The starting design is an 84-residue minibinder that lays its third and fourth helices against a largely helical surface of a Clostridium RNA polymerase sigma subunit. All the structures and outcomes described here are computed predictions, and none has been measured.

Target sequence: MSIFSSRKREKILENYLESNSDKLYRLAFVYVKNKNESLDILQDSIVKAYKNINKIKDMKALEKWINKILINTALDYLRKRSRIVYCDDIFKNIELIEDNNSELIESVDNLPEDLKTVIILKYFHGYTINEVSEILEISVPTVKNRLHKALNFLRKEFKEGSYE

Starting binder: EDEIPPEDAEYLLEYARRFGPEAYAELKAALARDPIGSFKYVRRIIKEGKEHFSPEELEALRERLWEVQQKALRQAIGLDPPPR

Helix 4 supplies most of the hydrophobic contact: its Leu73 sits among the target's Leu104, Ile119, Tyr123, Phe124 and Leu154, with Ile77 a turn away against target Leu151, Leu154, Arg155 and Phe158. Helix 3 covers the target from Lys122 to Gly126. Each step modifies the parent sequence, the best design up to that point, and every change is in the binder.

The first step is Gly37→Ile + Lys47→Arg + Trp66→Arg. On helix 3, Gly37 grazes target Gly126 and Lys47 has no regular partner; on helix 4, Trp66 rests on target Ile105 and Phe124. The variant scores below the parent sequence and has no reliable pose. Putting a charge on that hydrophobic patch may be the cost.

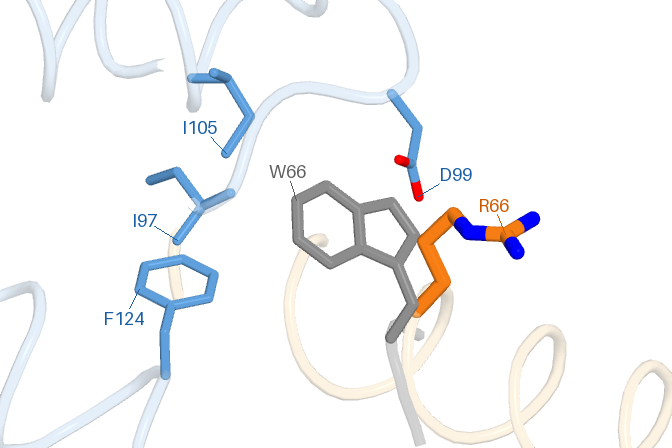
Trp66→Arg laid onto the parent pose near target Ile105 and Phe124, with the old side chain gray, the new one orange and target residues blue. These views use one predicted model apiece and draw its polar contacts as dashes; the text counts only contacts that most of the models share.

Next comes Phe39→Tyr + Leu73→Phe + Leu79→Lys. Phe39 on helix 3 lies against target Tyr123 and Gly126, Leu73 fills the central pocket, and Leu79, in the tail, makes no lasting contact. Predicted affinity falls, and the binder's placement becomes uncertain. A ring may be too bulky for the leucine's pocket, though the added hydroxyl at 39 could also matter.

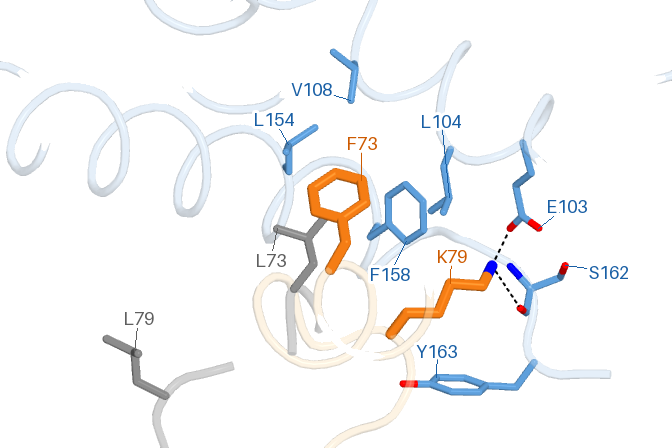
Leu73→Phe + Leu79→Lys, with target Leu104, Val108, Leu154 and Phe158.

Trp66→Tyr + Leu73→Asp + Arg74→Asp alters helix 4 where it meets target Ile105 and Phe124, the central pocket, and target Leu104, respectively. This is predicted to destabilize the complex severely, and no clear pose emerges. Burying a carboxylate among hydrophobic side chains, where nothing replaces its water, is the likeliest penalty.

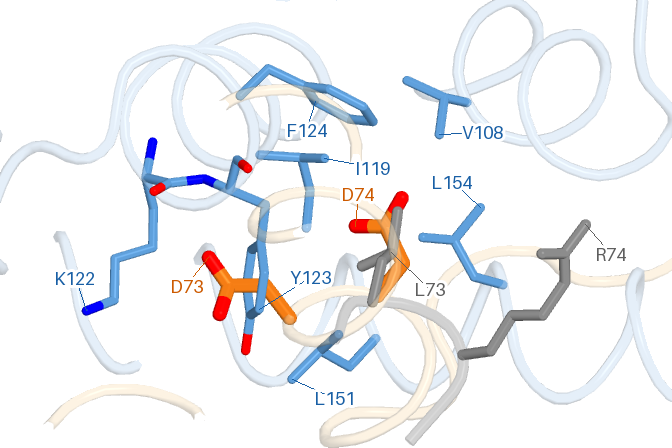
Leu73→Asp + Arg74→Asp on the parent pose, with target Ile119, Tyr123, Phe124 and Leu154.

Leu73→Phe + Ala76→Asp + Ile77→Tyr replaces both aliphatic anchors and the alanine that touches target Tyr123. The backbones of Ala76 and Ile77 also hydrogen-bond to target Arg155. The variant comes out far behind in the prediction. Its contacts cannot be assigned, but two rings and a charge probably overload a closely fitted helix face.

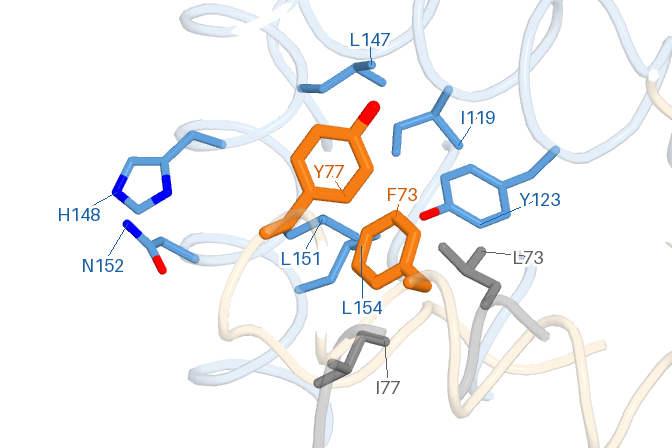
Leu73→Phe + Ile77→Tyr on the parent pose, with target Ile119, Tyr123, Leu151 and Leu154.

In Gln70→Met + Leu73→Lys + Leu79→Lys, the outgoing glutamine leans on target Leu104, Leu73 occupies the pocket, and Leu79 is free. The result scores below the parent sequence, without a settled pose. The pocket seems to welcome neither sign of charge, and any effect of the methionine is hidden.

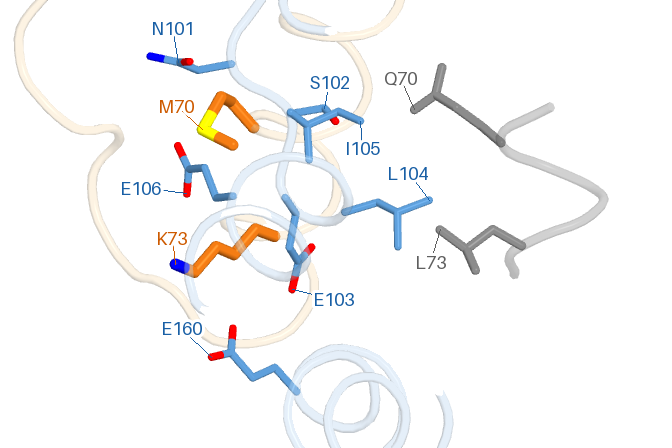
Leu73→Lys + Gln70→Met on the parent pose, with target Asn101, Leu104 and Ile105.

Gly37→His + Leu73→Phe puts rings in place of the glycine skimming target Gly126 and the pocket leucine. Predicted affinity falls, and the docking is unresolved. Phe73 has now appeared in three losing combinations, which suggests a poor fit, although it is never tested alone.

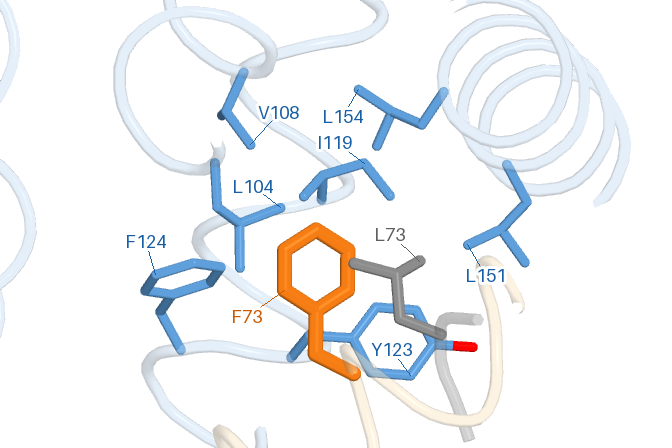
Leu73→Phe among target Leu104, Ile119, Tyr123, Phe124 and Leu154.

Asp34→Glu + Arg43→Lys + Ile77→Val keeps each residue's chemical class. Asp34, in a loop, forms a salt bridge with target Lys122; Arg43 on helix 3 lies against target His125 and hydrogen-bonds to its backbone; Ile77 meets the target helix bearing Leu151. The set is predicted to destabilize the complex and yields no trustworthy pose. Length and shape may matter here, with valine filling less space than isoleucine.

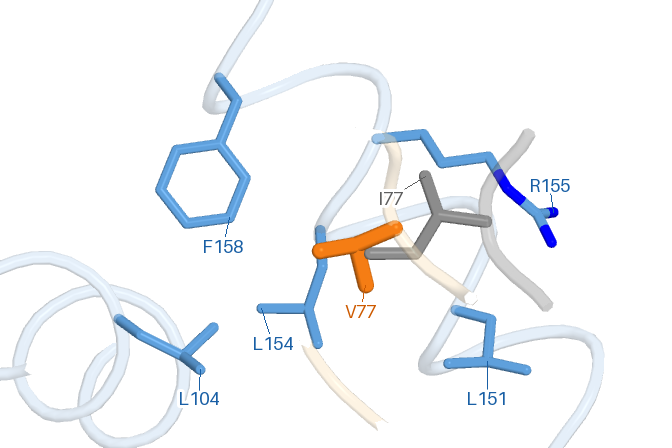
Ile77→Val beside target Leu151, Leu154, Arg155 and Phe158.

The next step is Ile36→Leu + Ile77→His + Leu79→Val. Ile36 on helix 3 touches target Lys122 and Tyr123, Ile77 sits by target Leu151 and Leu154, and Leu79 is unengaged. Predicted affinity falls sharply, leaving no dependable contacts. A polar imidazole is plausibly a poor partner for those leucines.

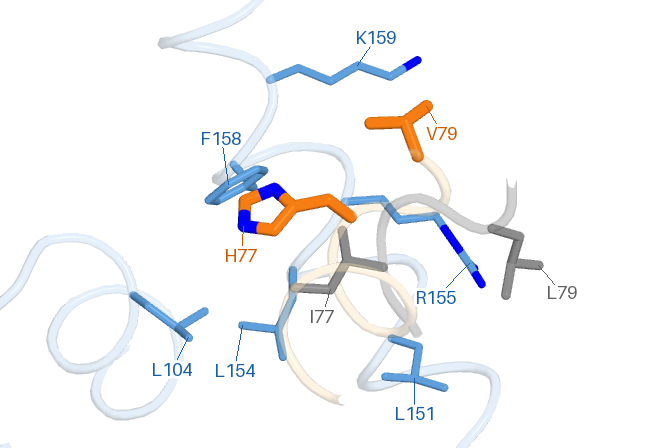
Ile77→His + Leu79→Val on the parent pose, with target Leu151, Leu154, Arg155 and Phe158.

Phe39→Trp + Ile77→Gln enlarges the ring against target Tyr123 and Gly126 and makes the anchor by target Leu154 polar. The pair comes out behind in the prediction, with its position undefined. Either crowding at 39 or lost hydrophobic contact at 77 could account for it.

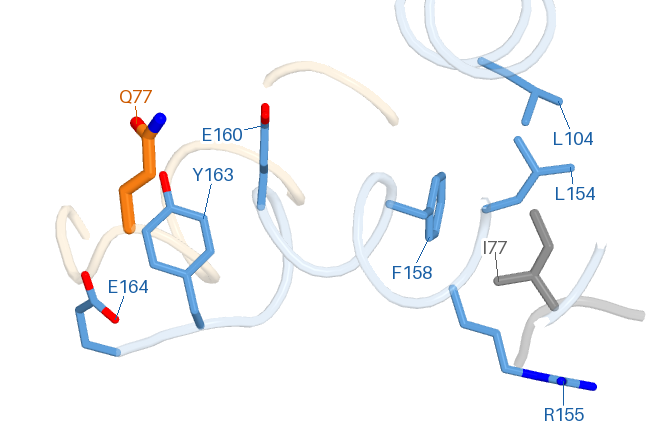
Ile77→Gln on the parent pose, with target Leu154, Arg155 and Phe158.

Lys40→Gln + Gln69→Tyr + Ile77→Tyr involves the same anchor and two polar links: Lys40 pairs with target Glu131, while Gln69 rests on target Phe124 and hydrogen-bonds to its backbone. The variant scores far below the parent sequence and cannot be placed reliably. It probably gives up both links while crowding the site at 77.

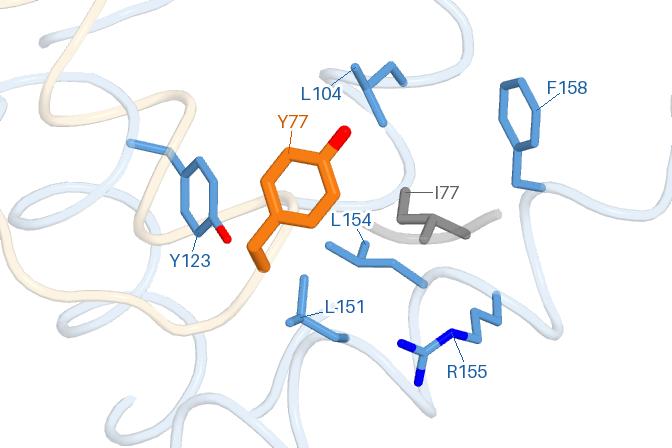
Ile77→Tyr on the parent pose, with target Tyr123, Leu151, Leu154 and Phe158.

With Arg43→Phe + Leu73→Ile + Ile77→Lys, the partner of target His125 changes along with both hydrophobic anchors. Predicted affinity falls steeply, and no firm pose remains. Lysine brings charge to a hydrophobic site, phenylalanine has no side-chain hydrogen-bond donor, and isoleucine branches differently from leucine; any of these may contribute.

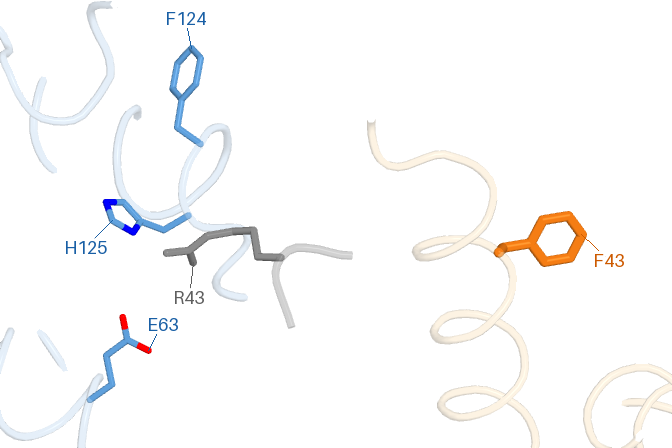
Arg43→Phe on the parent pose, with target Glu63, Phe124 and His125.

Arg43→His + Gln69→Thr + Ile77→Tyr replaces the side chains bonded to the target backbone at His125 and Phe124, plus the isoleucine by target Leu151. This comes out far behind in the prediction, again without interpretable contacts. Threonine may be too short to reach the backbone, and Tyr77 is a recurring suspect.

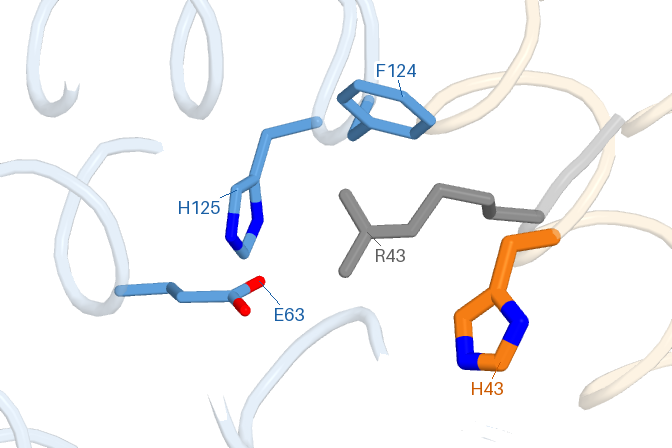
Arg43→His on the parent pose, with target Glu63, Phe124 and His125.

Then comes Ile36→Val + Lys47→Arg + Trp66→Leu. Ile36 contacts target Lys122 and Tyr123, Lys47 has no consistent partner, and Trp66 covers target Ile105 and Phe124. The combination is predicted to stabilize the complex and becomes the parent sequence. The binder shifts: Val36 keeps target Tyr123, Leu66 keeps target Phe124, and binder Gln70 now reaches target Ile105. Arg47 lands near target Arg81, a like-charge pairing unlikely to help. Smaller hydrophobic side chains may let the helices seat better, though no single change can take the credit.

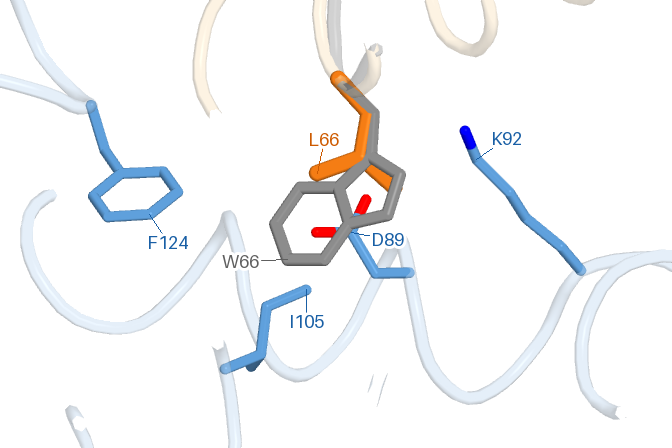
Trp66→Leu with the old binder laid onto the new pose, near target Asp89, Ile105 and Phe124.

Glu48→Arg + Leu73→His + Leu79→Tyr starts from that shifted pose, where Glu48 hydrogen-bonds to target Asn34, Leu73 still fills its pocket, and Leu79 touches target Phe158. It scores far below the new parent sequence, and the pose is lost to uncertainty. A polar ring in the pocket is a likely cause, perhaps compounded by the charge reversal at 48.

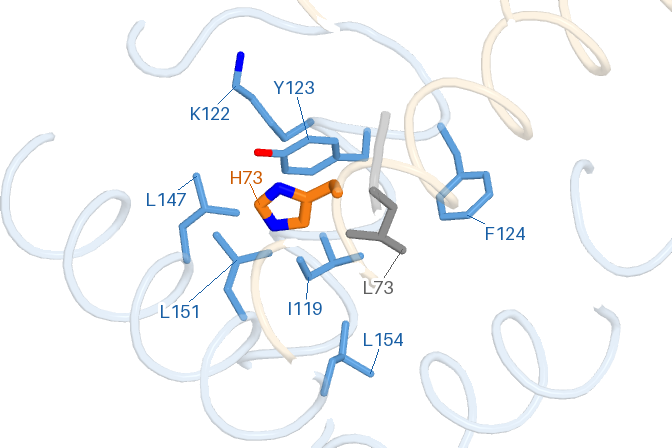
Leu73→His on the parent pose, with target Ile119, Tyr123, Phe124 and Leu154.

Gln70→Leu + Arg74→Lys changes consecutive turns of helix 4, where Gln70 meets target Asn101, Leu104 and Ile105, and Arg74 lies along that same leucine. Predicted affinity rises, and both changes carry forward. Leu70 contacts target Asn101, Ile105 and Phe124, while Lys74 stays on target Leu104 and hydrogen-bonds to target Asn100 and Asn101. Binder Glu63 also picks up target Asn93. Leucine plausibly suits this mostly hydrophobic patch better than an amide, though the new hydrogen bonds could contribute.

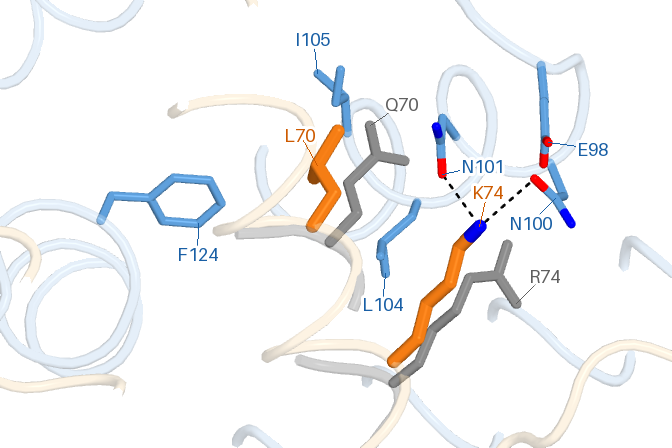
Gln70→Leu + Arg74→Lys, with target Asn100, Asn101, Leu104, Ile105 and Phe124.

In Asp2→Pro + Arg43→Asn + Lys74→Arg, the N-terminal loop aspartate has no stable contact, Arg43 bonds to target His125 but sits near target Arg81, and Lys74 holds the two target asparagines. The variant comes out ahead in the prediction and becomes the parent sequence. Asn43 hydrogen-bonds to the backbone of target Phe124, Pro2 brushes target Tyr123, and the restored Arg74 keeps only target Leu104. Binder Glu59 gains a hydrogen bond to target Asn93, while Leu66 loses a contact with target Asp89. Relief of repulsion at 43 is a reasonable explanation, and the lysine's hydrogen bonds appear dispensable.

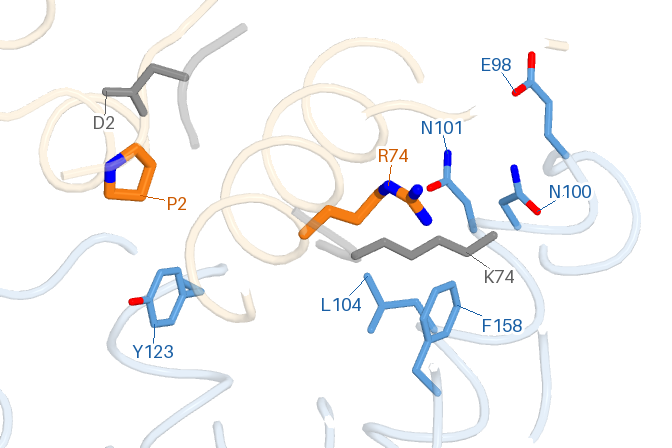
Lys74→Arg + Asp2→Pro, with target Asn100, Asn101, Leu104 and Tyr123.

Gln69→Ile + Ile77→Tyr replaces the glutamine bonded to the backbone of target Phe124 and the isoleucine against target Leu151, Leu154 and Arg155. It is predicted to destabilize the complex greatly, with no credible pose. Isoleucine cannot make the glutamine's hydrogen bond, and the heavy loss in every Tyr77 variant suggests that the ring does not fit.

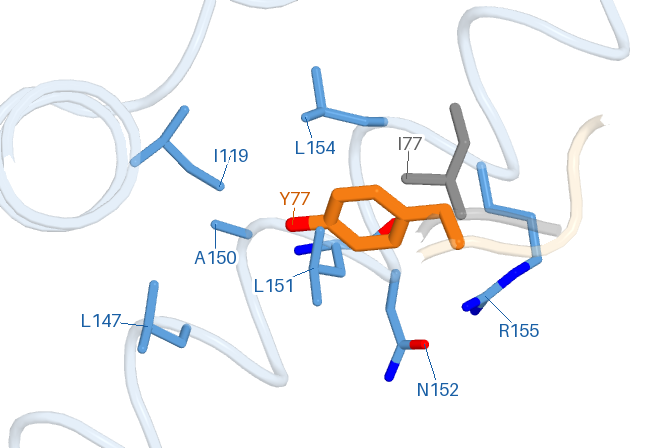
Ile77→Tyr on the parent pose, with target Ile119, Leu151, Leu154 and Arg155.

Val36→Leu + Arg74→Ile changes the valine on target Lys122 and Tyr123 and the arginine on target Leu104. The pair scores below the parent sequence. Leu36 retains only target Tyr123, and Ile74 stays on target Leu104. Binder Lys40 gains target Tyr127, and binder Asp80 gains target His148 and Leu151, but the binder's Glu59, Ile77 and Leu79 lose the target's Asn93, Leu151 and Phe158, respectively. That trade may be unfavorable, though the contacts do not clearly explain the result.

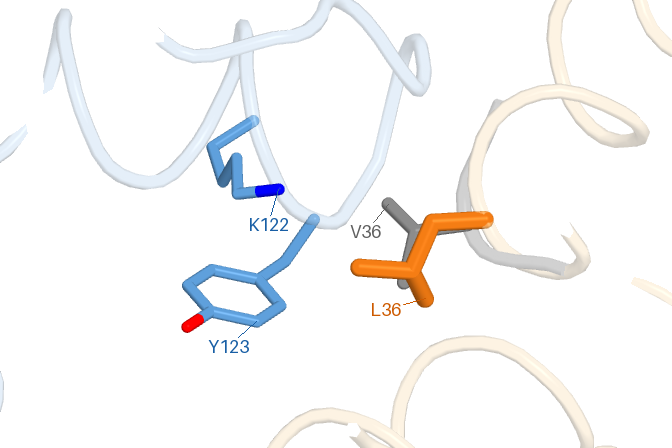
Val36→Leu with the old binder laid onto the new pose, beside target Lys122 and Tyr123.

The best design overall therefore carries Asp2→Pro + Ile36→Val + Arg43→Asn + Lys47→Arg + Trp66→Leu + Gln70→Leu. It scores far above the starting design, and its interface is predicted with confidence.

Final binder: EPEIPPEDAEYLLEYARRFGPEAYAELKAALARDPVGSFKYVNRIIREGKEHFSPEELEALRERLLEVQLKALRQAIGLDPPPR

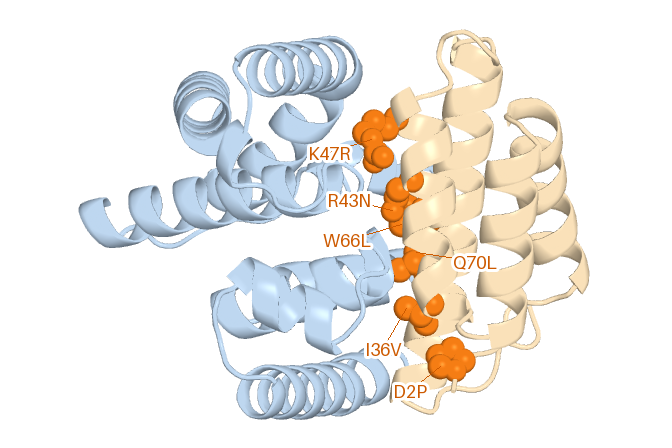
The whole final complex, with the target pale blue, the binder pale orange and side chains that differ from the start as orange spheres.

Against this target, the predictions favor an aliphatic stripe along binder helix 4. Leu66 and Leu70 together cover target Ile97, Leu104, Ile105 and Phe124. Leu73 fills the central pocket, the small Ala76 rests on target Tyr123, and Ile77 meets target Leu151, Leu154 and Arg155, with Leu79 extending the stripe to target Phe158. On helix 3, the favored design sets Val36 and Phe39 against target Tyr123. Its polar links are neutral amides at 43 and 69, both bonded to the backbone of target Phe124, a positive charge at 40 for target Glu131, and Glu59 for target Asn93.

The predictions argue against charged, polar or aromatic residues at binder positions 73 and 77, particularly tyrosine at 77, and even conservative replacements there appear only in losing variants. They also lean toward leucine over tryptophan or arginine at 66, and away from a positive charge at 43 near target Arg81. Because every step combines changes, these preferences are inferences, and the best supported is to keep Leu73 and Ile77 while adjusting the residues around them.